The target is a CarD family transcriptional regulator from Georgenia.

Target sequence: MKFVPGQVVIHPHHGPATVAQVTTRTIRDRRVRFLTLNVHDPELSVFVPTERAEEIGVRPVVDIDGARDLFKLLLAPGEEKEKVWSRRIKNSTERLRSGDIRTIAGLIRDLTRWNADKRLSFGEMKLLRDACDPFVSELAIALSTTEDEVAAMVDAAALEGTWPSIPESVLAAAS

Starting nanobody, numbered sequentially along its chain: EVQLVESGGGLVQAGGSLRLSCVASGINFRRNYFAWYRQPPGNERDWVATIVITKTTYADSVKGRFTVSRDNAKNTLYLQMNSLEPEDTATYYCWDNRNKIWGQGTLVTVSS

Co-folded model of the target and the binder:
Amino acid sequence: MKFVPGQVVIHPHHGPATVAQVTTRTIRDRRVRFLTLNVHDPELSVFVPTERAEEIGVRPVVDIDGARDLFKLLLAPGEEKEKVWSRRIKNSTERLRSGDIRTIAGLIRDLTRWNADKRLSFGEMKLLRDACDPFVSELAIALSTTEDEVAAMVDAAALEGTWPSIPESVLAAAS
Amino acid sequence: EVQLVESGGGLVQAGGSLRLSCVASGINFRRNYFAWYRQPPGNERDWVATIVITKTTYADSVKGRFTVSRDNAKNTLYLQMNSLEPEDTATYYCWDNRNKIWGQGTLVTVSS
């Protein structure tokens, strides 16, 4: 993937960001190109070696088919809940740390359903929030809608088994 | 047919202000996201600002001086340029990032 200033990309842990610049620096006799990514929320700059950007998971915003696949994961049957709290939070943390959007969709589904059954611990609530914020922000861009509407779609899919209603205008713009 | 048309360019003295417009047609303007770029004479096209739904981001060289905004009722994107410097001289283009469409550009010349 080639990166250009002004382009919107997804950082696997920070979510949507704009490429601010591509610079070259010499480090230990090697020329290394760096991306400066301006993360949308929270507002901060992240510096990523261009050569490693795709390896670490910097990518385009999912397209409409990708968004549909993520909602399929949110609708799908959940993972069995680990009964031991310390193992459950470790496993959930590892799923979030993966940076893989499909793994993260499954985590959001599971934590959302567990929370509806019995209130999550403070640590688990933090994991759910940390997973949801960038996920919802990306889907809001992909579906050209508000984060509030996407958050409602995610909850409906996870808790009610409701397939999200995607406006025809969004579908037409995406094709 | 998707089309972007920039306007509002011209000659202005250093320290002055201009407001550029980009009128979009043939697209769902409310749900698209856009950017401004500029091409100084004899140079490559440089990024200026991006607007994504509610979030704006700016190149460091224009931050604090330029403001991007949108009027969904008029299908129009704006770039307010204040405290202009001769280095801001360029042809300014709007860009529809979803449809990959450029406008024709509008020339801004800032004299010292």
């Amino acid at each position: 993937m080639k990166f250009v200033p002004g382009q919107v990309v997804i950082h696997p842990h920070h979510g949507p960001a704009t490429v601010a610049q591509v610079t070259t620096r010499t480090i230990r006799d090697r020329r290394v190109r760096f991306l400066t990514l301006n993360v949308h929320d929270p507002e901060l700059s992240v510096f990523v070696p261009t050569e490693r950007a795709e390896e670490i998971g910097v990518r385009p915003v999912v397209d409409i088919d990708g968004a549909r696949d993520l909602f399929k994961l949110l609708l799908a049957p959940g993972e069995e809940k680990e009964k031991v709290w310390s193992r459950r939070i470790k496993n959930s943390t590892e799923r979030l740390r993966s940076g893989d959007i499909r793994t993260i969709a499954g985590l959001i589904r599971d934590l959302t359903r567990w929370n509806a059954d019995k209130r999550l611990s403070f640590g688990e609530m933090k994991l759910l929030r940390d997973a949801c914020d960038p996920f919802v922000s990306e889907l809001a861009i992909a579906l050209s809608t508000t984060e509030d509407e996407v958050a409602a779609m995610v909850d409906a899919a996870a808790l009610e088994g409701t397939w999200p209603s995607i406006p025809e205008s969004v579908l037409a713009a995406a094709s | 047919e998707v089309q972007l048309v920039e306007s509002g360019g011209g000659l202005v003295q250093a320290g002055g202000s201009l407001r550029l417009s980009c009128v979009a047609s043939g697209i769902n303007f409310r749900r698209n996201y856009f950017a401004w770029y500029r091409q100084p004479p004899g140079n490559e096209r440089d990024w200026v600002a991006t607007i994504v739904i509610t979030k704006t981001t700016y190149a460091d060289s224009v931050k604090g001086r330029f403001t991007v905004s949108r009027d969904n009722a008029k299908n129009t994107l704006y770039l307010q340029m204040n405290s202009l410097e001769p280095e801001d001289t360029a042809t300014y283009y709007c860009w529809d990032n979803r449809n990959k469409i450029w406008g024709q550009g509008t020339l801004v010349t800032v004299s010292s």

All structures and binding effects here are model predictions, so experiments might show something different.

Is T to Q at position 57 of the binder predicted to be deleterious to binding? Yes, deleterious. In CDR2, T57 hydrogen-bonds to the target's T18 and rests against it. Glutamine can also form hydrogen bonds but may be too long for this spot, although the candidate cannot be placed reliably enough to tell. The starting design remains the baseline.

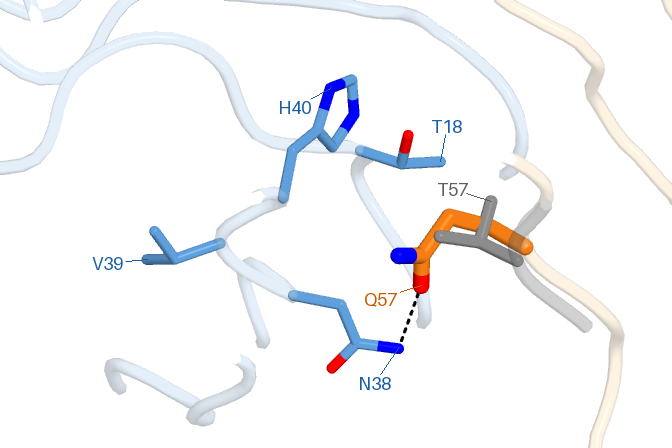
T to Q at position 57, with the old side chain in gray, the new one in orange, and target residues T18, N38, V39 and H40 in blue. Dashes in these pictures mark polar contacts in a single prediction; the description keeps to bonds found in a majority of the models.

Is the candidate with Y to N at position 33 expected to bind the target worse? Yes, worse. In CDR1, Y33 lies against the target's I141. Small, polar asparagine is probably a poor partner for that hydrophobic side chain, and no dependable binding arrangement emerges. Y33 stays.

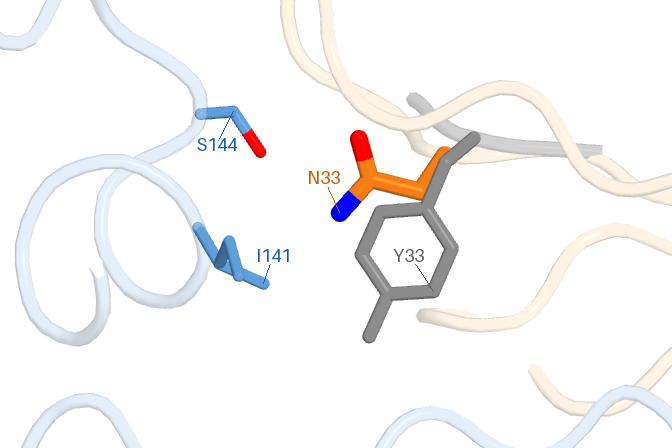
Y to N at position 33, with target residues I141 and S144.

True or false: combining N to Q at position 97, R to K at position 98 and N to E at position 99 would boost predicted affinity. True, it rises greatly. Among these CDR3 residues, N97 has no lasting contact, whereas Q97 nestles against the target's Q7 and V8 and hydrogen-bonds to the V8 backbone. Its extra length plausibly brings the amide within reach of that strand. Neither K98 nor E99 holds on to the target, so R98's hydrogen bond to target S144 and packing against A173 are lost.

The binder also shifts, gaining packing from V52 to target V8 and from I53 to target I141 while its CDR1 contacts rearrange. No single replacement can take the credit, and all three enter the baseline.

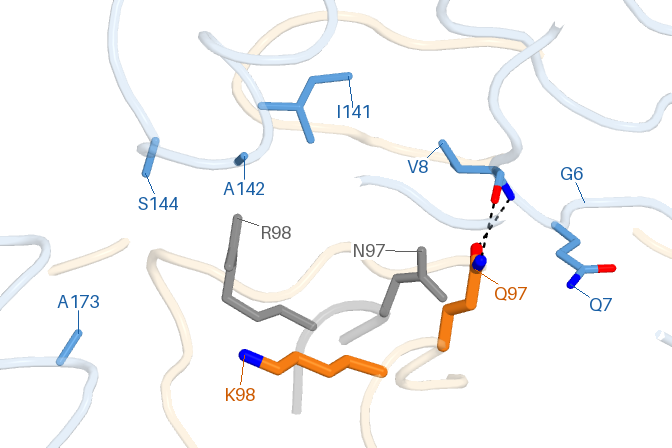
N to Q at position 97 and R to K at position 98, with target residues including Q7, V8, S144 and A173.

Is predicted binding lower or higher after Y to V at position 33? Much lower. In the current baseline, Y33 spans the target's V8 and I141, while valine reaches only V8. Binder V52 picks up a contact with target H40, but this evidently does not compensate. Hydrophobicity without reach seems insufficient, and Y33 is kept.

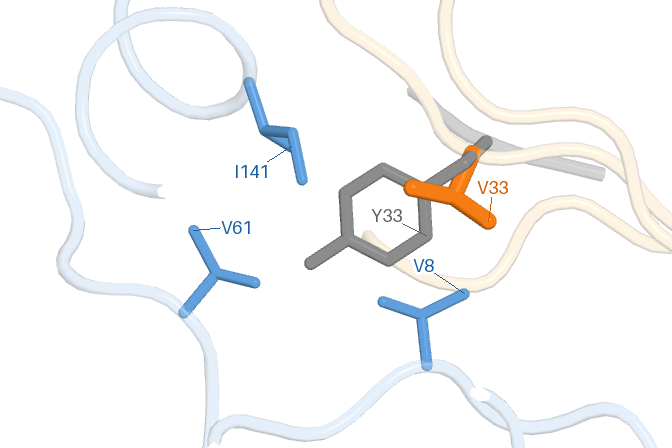
Y to V at position 33, with target residues V8, V61 and I141.

Is K to L at position 55 deleterious to modelled binding? Yes, severely. K55 in CDR2 leans on the target's H40, hydrogen-bonds to its backbone and forms a salt bridge with E43. Leucine's side chain offers neither charge nor a hydrogen-bond donor, which may be why the candidate finds no convincing position on the target. The baseline keeps K55.

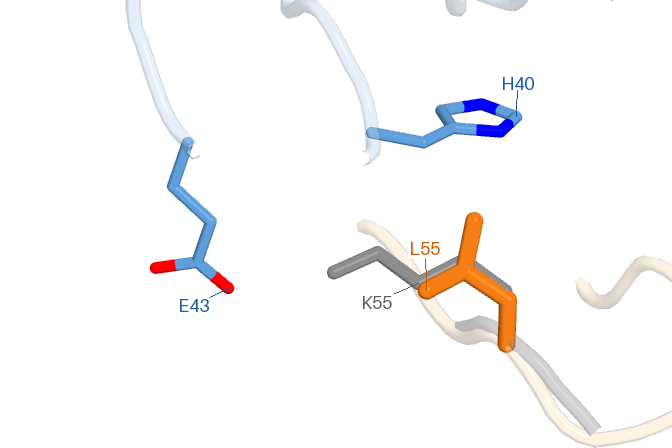
K to L at position 55, with target residues H40 and E43.

Is a candidate with I to G at position 53, Q to N at position 97 and E to N at position 99 predicted to bind worse? Yes, far worse. Glycine removes the CDR2 side chain that meets target I141, and asparagine shortens the one that reaches target Q7 and V8. E99 has no regular contact to lose. The first two replacements are the likelier causes, but the modelled complex is uncertain and their effects cannot be separated. None is kept.

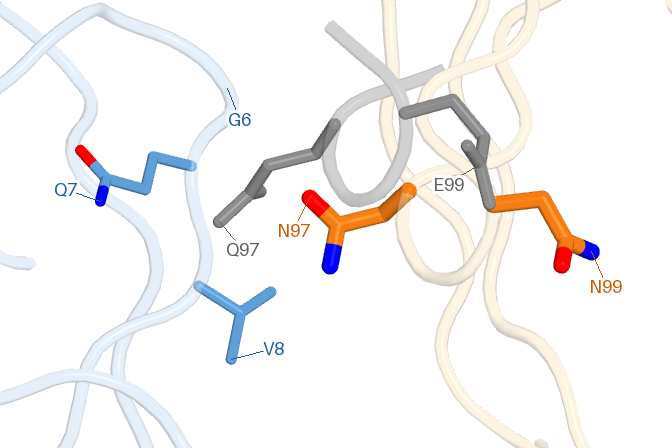
Q to N at position 97 and E to N at position 99, with target residues G6, Q7 and V8.

True or false: I to L at position 53 would raise the binder's computed affinity. True, it goes up. Isoleucine touches only the target's I141, while leucine fits against A140, I141 and S144. The two are equal in size, so branching farther from the backbone probably suits this helix end better. L53 joins the baseline.

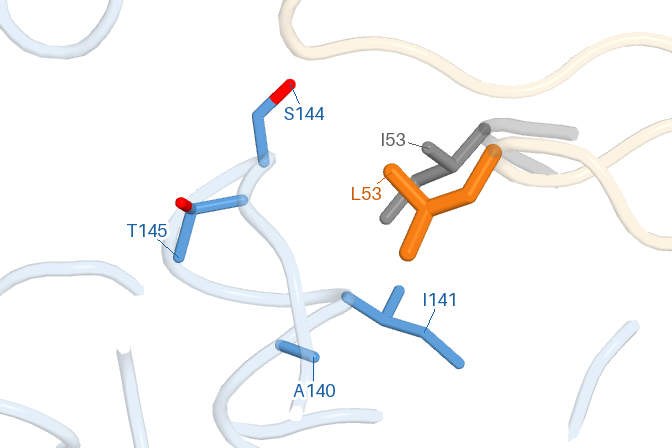
I to L at position 53, with target residues A140, I141, S144 and T145.

Is binding expected to be lower or higher after N to S at position 28? Neither; it is essentially the same. N28 in CDR1 hydrogen-bonds to the target backbone at S169 and A172, rests on A172 and makes a main-chain hydrogen bond with A173. Serine merely grazes A173. The contacts do not explain why this loss costs so little. The baseline retains N28.

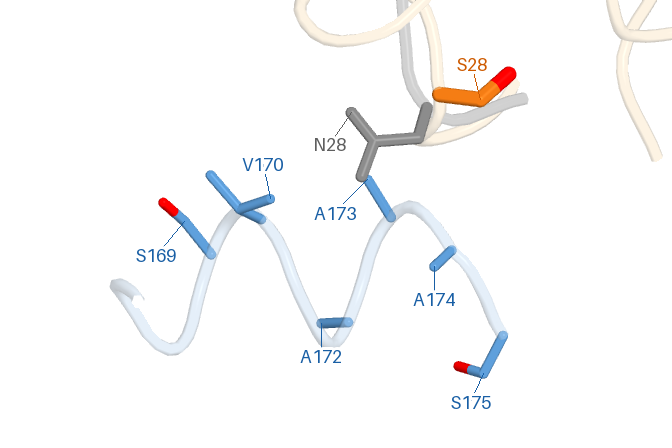
N to S at position 28, with target residues including S169, A172 and A173.

Is N to Q at position 32 deleterious to predicted binding? No, it is advantageous. Neither side chain at this CDR1 position stays in touch with the target, but its neighbours gain contacts. N28 meets target A174, the F29 backbone hydrogen-bonds to target S175, and R30 hydrogen-bonds to target S169. Glutamine may act indirectly, settling the loop against the target's C-terminal tail. Q32 is carried forward.

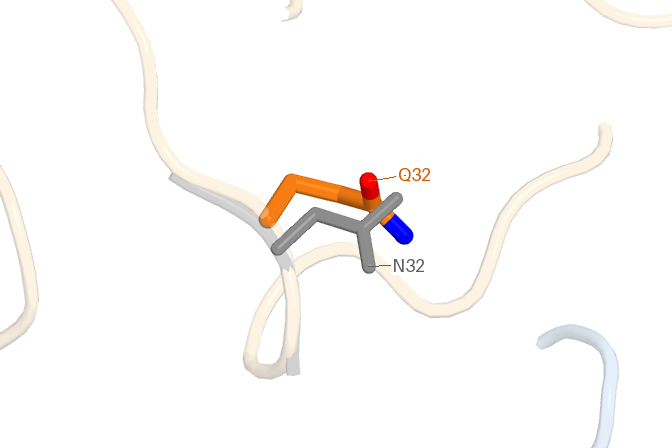
N to Q at position 32, with no target residue near enough to be drawn.

Is the candidate with F to G at position 29 predicted to bind worse? Yes, much worse. The backbone hydrogen bond from F29 to target S175 disappears and the binder shifts. I27 also loses its bond to target S175, and N28 its bonds to target S169 and A172. Since glycine retains the same backbone bonding groups, the phenylalanine side chain presumably helps hold the loop in shape. F29 stays.

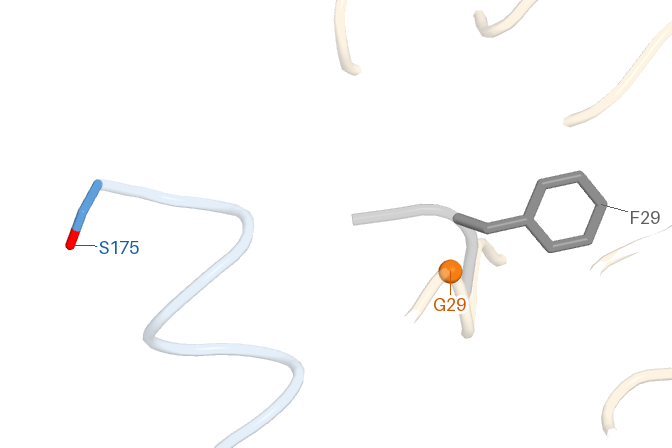
F to G at position 29, with target residue S175.

True or false: F to H at position 29 would boost modelled affinity. False; it falls sharply. Positions 27 and 29 again let go of target S175, and N28 loses hydrogen bonds to target A172 and A173, although R31 gains packing against target S144. Histidine has a ring but is smaller and more polar, suggesting that the loop depends on phenylalanine's hydrophobic bulk. The baseline is unchanged.

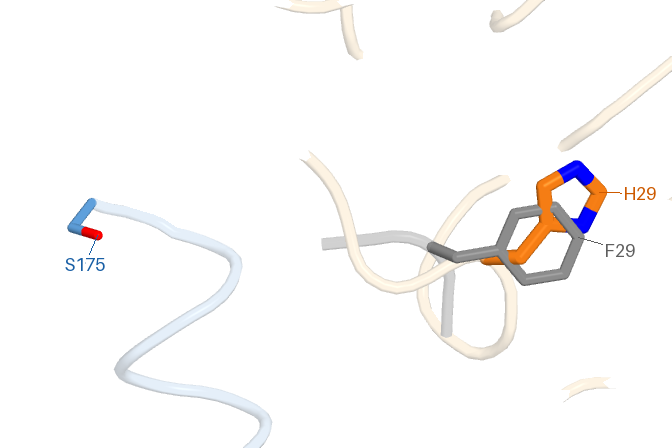
F to H at position 29, with target residue S175.

Is computed binding lower or higher after Y to R at position 33? Far lower. Y33 now covers a hydrophobic patch formed by the target's V8, V61 and I141. Arginine is long but would bring a charge to that patch, a likely reason that no trustworthy complex is obtained. Y33 is retained.

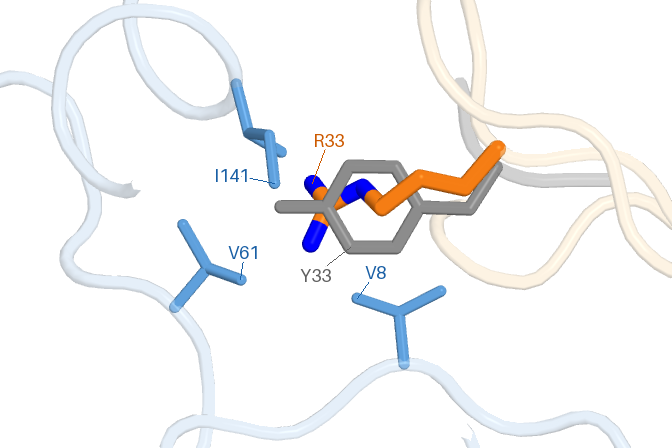
Y to R at position 33, with target residues V8, V61 and I141.

Are Y to H at position 33, L to G at position 53 and K to R at position 98 together predicted to be deleterious? Yes, strongly. H33 still meets target V61 and I141 but misses V8, and G53 gives up all of leucine's packing. R98, like K98, has no persistent partner. Binder I27 and N28 also lose contacts with the target's tail. Thinner hydrophobic coverage is a plausible cause, though no one replacement can be blamed. The baseline stands.

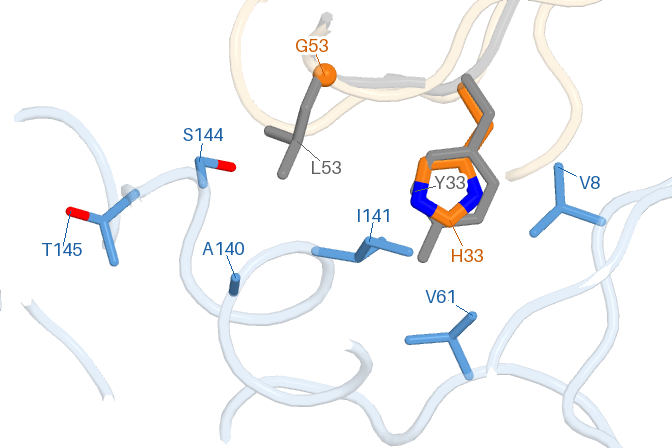
Y to H at position 33 and L to G at position 53, with target residues including V8, V61, A140, I141 and S144.

Is the candidate with L to V at position 53 expected to bind worse? Yes, by a wide margin. Valine keeps target I141 but loses A140 and S144, and hydrogen bonds from binder I27 and N28 to the tail also disappear. Like isoleucine, valine branches next to the backbone, and it is shorter too, which supports the idea that both shape and reach matter. L53 stays.

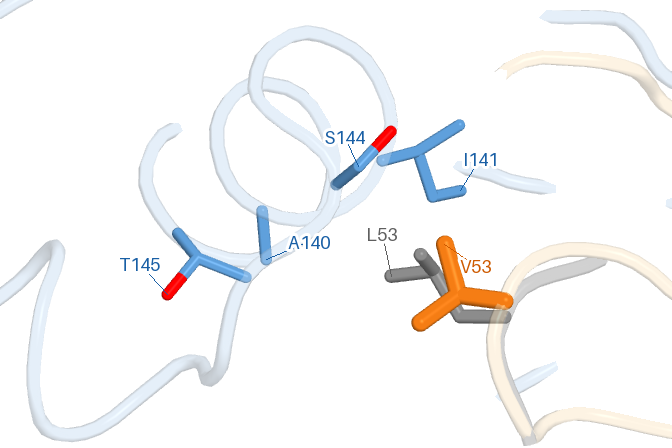
L to V at position 53, with target residues A140, I141, S144 and T145.

True or false: N to D at position 28, L to G at position 53 and T to V at position 57 would together raise predicted affinity. False; it drops steeply. D28 disengages from the target's tail, as G53 does from the helix end. V57 still sits against target T18 but lacks the hydroxyl for a hydrogen bond. Binder I27, F29 and R31 lose bonds to the tail as well. Each replacement's share is unknown, and none is adopted.

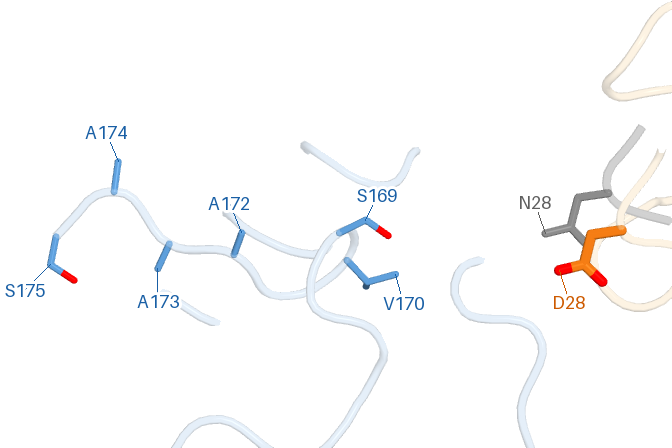
N to D at position 28, with target residues including S169, A172, A173 and A174.

The best design overall carries N to Q at position 32, I to L at position 53, N to Q at position 97, R to K at position 98 and N to E at position 99. It is predicted to bind far better than the starting nanobody, with a confidently modelled interface.

Final sequence: EVQLVESGGGLVQAGGSLRLSCVASGINFRRQYFAWYRQPPGNERDWVATIVLTKTTYADSVKGRFTVSRDNAKNTLYLQMNSLEPEDTATYYCWDQKEKIWGQGTLVTVSS

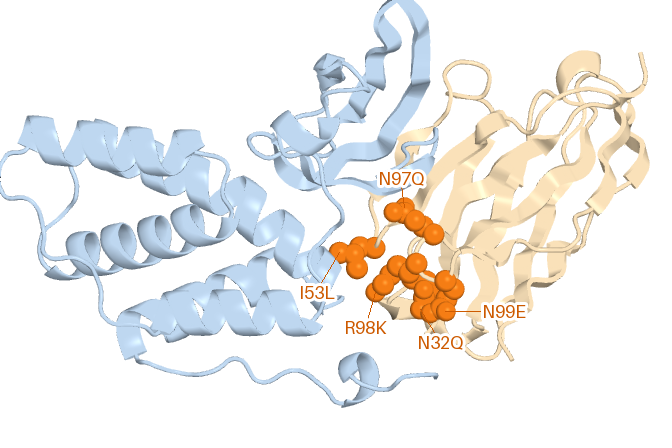
The whole final complex, with the target in pale blue, the binder in pale orange and side chains that differ from the start as orange spheres.

The predictions favor a binder that covers the hydrophobic surface around target V8 and I141, using a large aromatic residue at position 33 and leucine at 53, alongside V52. Around these they favor polar side chains of suitable length: positively charged K55 for target H40 and E43, and short, hydroxyl-bearing T57 for target T18. Q97 reaches the target's V8 backbone, though its benefit is seen only in combination. Binder Y37, W47 and T50 add contacts around target P5 and G6, but are never varied.

Binder residues 27 to 31 hold the target's tail, largely through hydrogen bonds involving backbone atoms. That grip appears to benefit from hydrophobic F29 and from Q32, while position 28 tolerates serine. The predictions argue against small or charged residues at 33, short or beta-branched ones at 53, glycine or histidine at 29, leucine at 55 and glutamine at 57.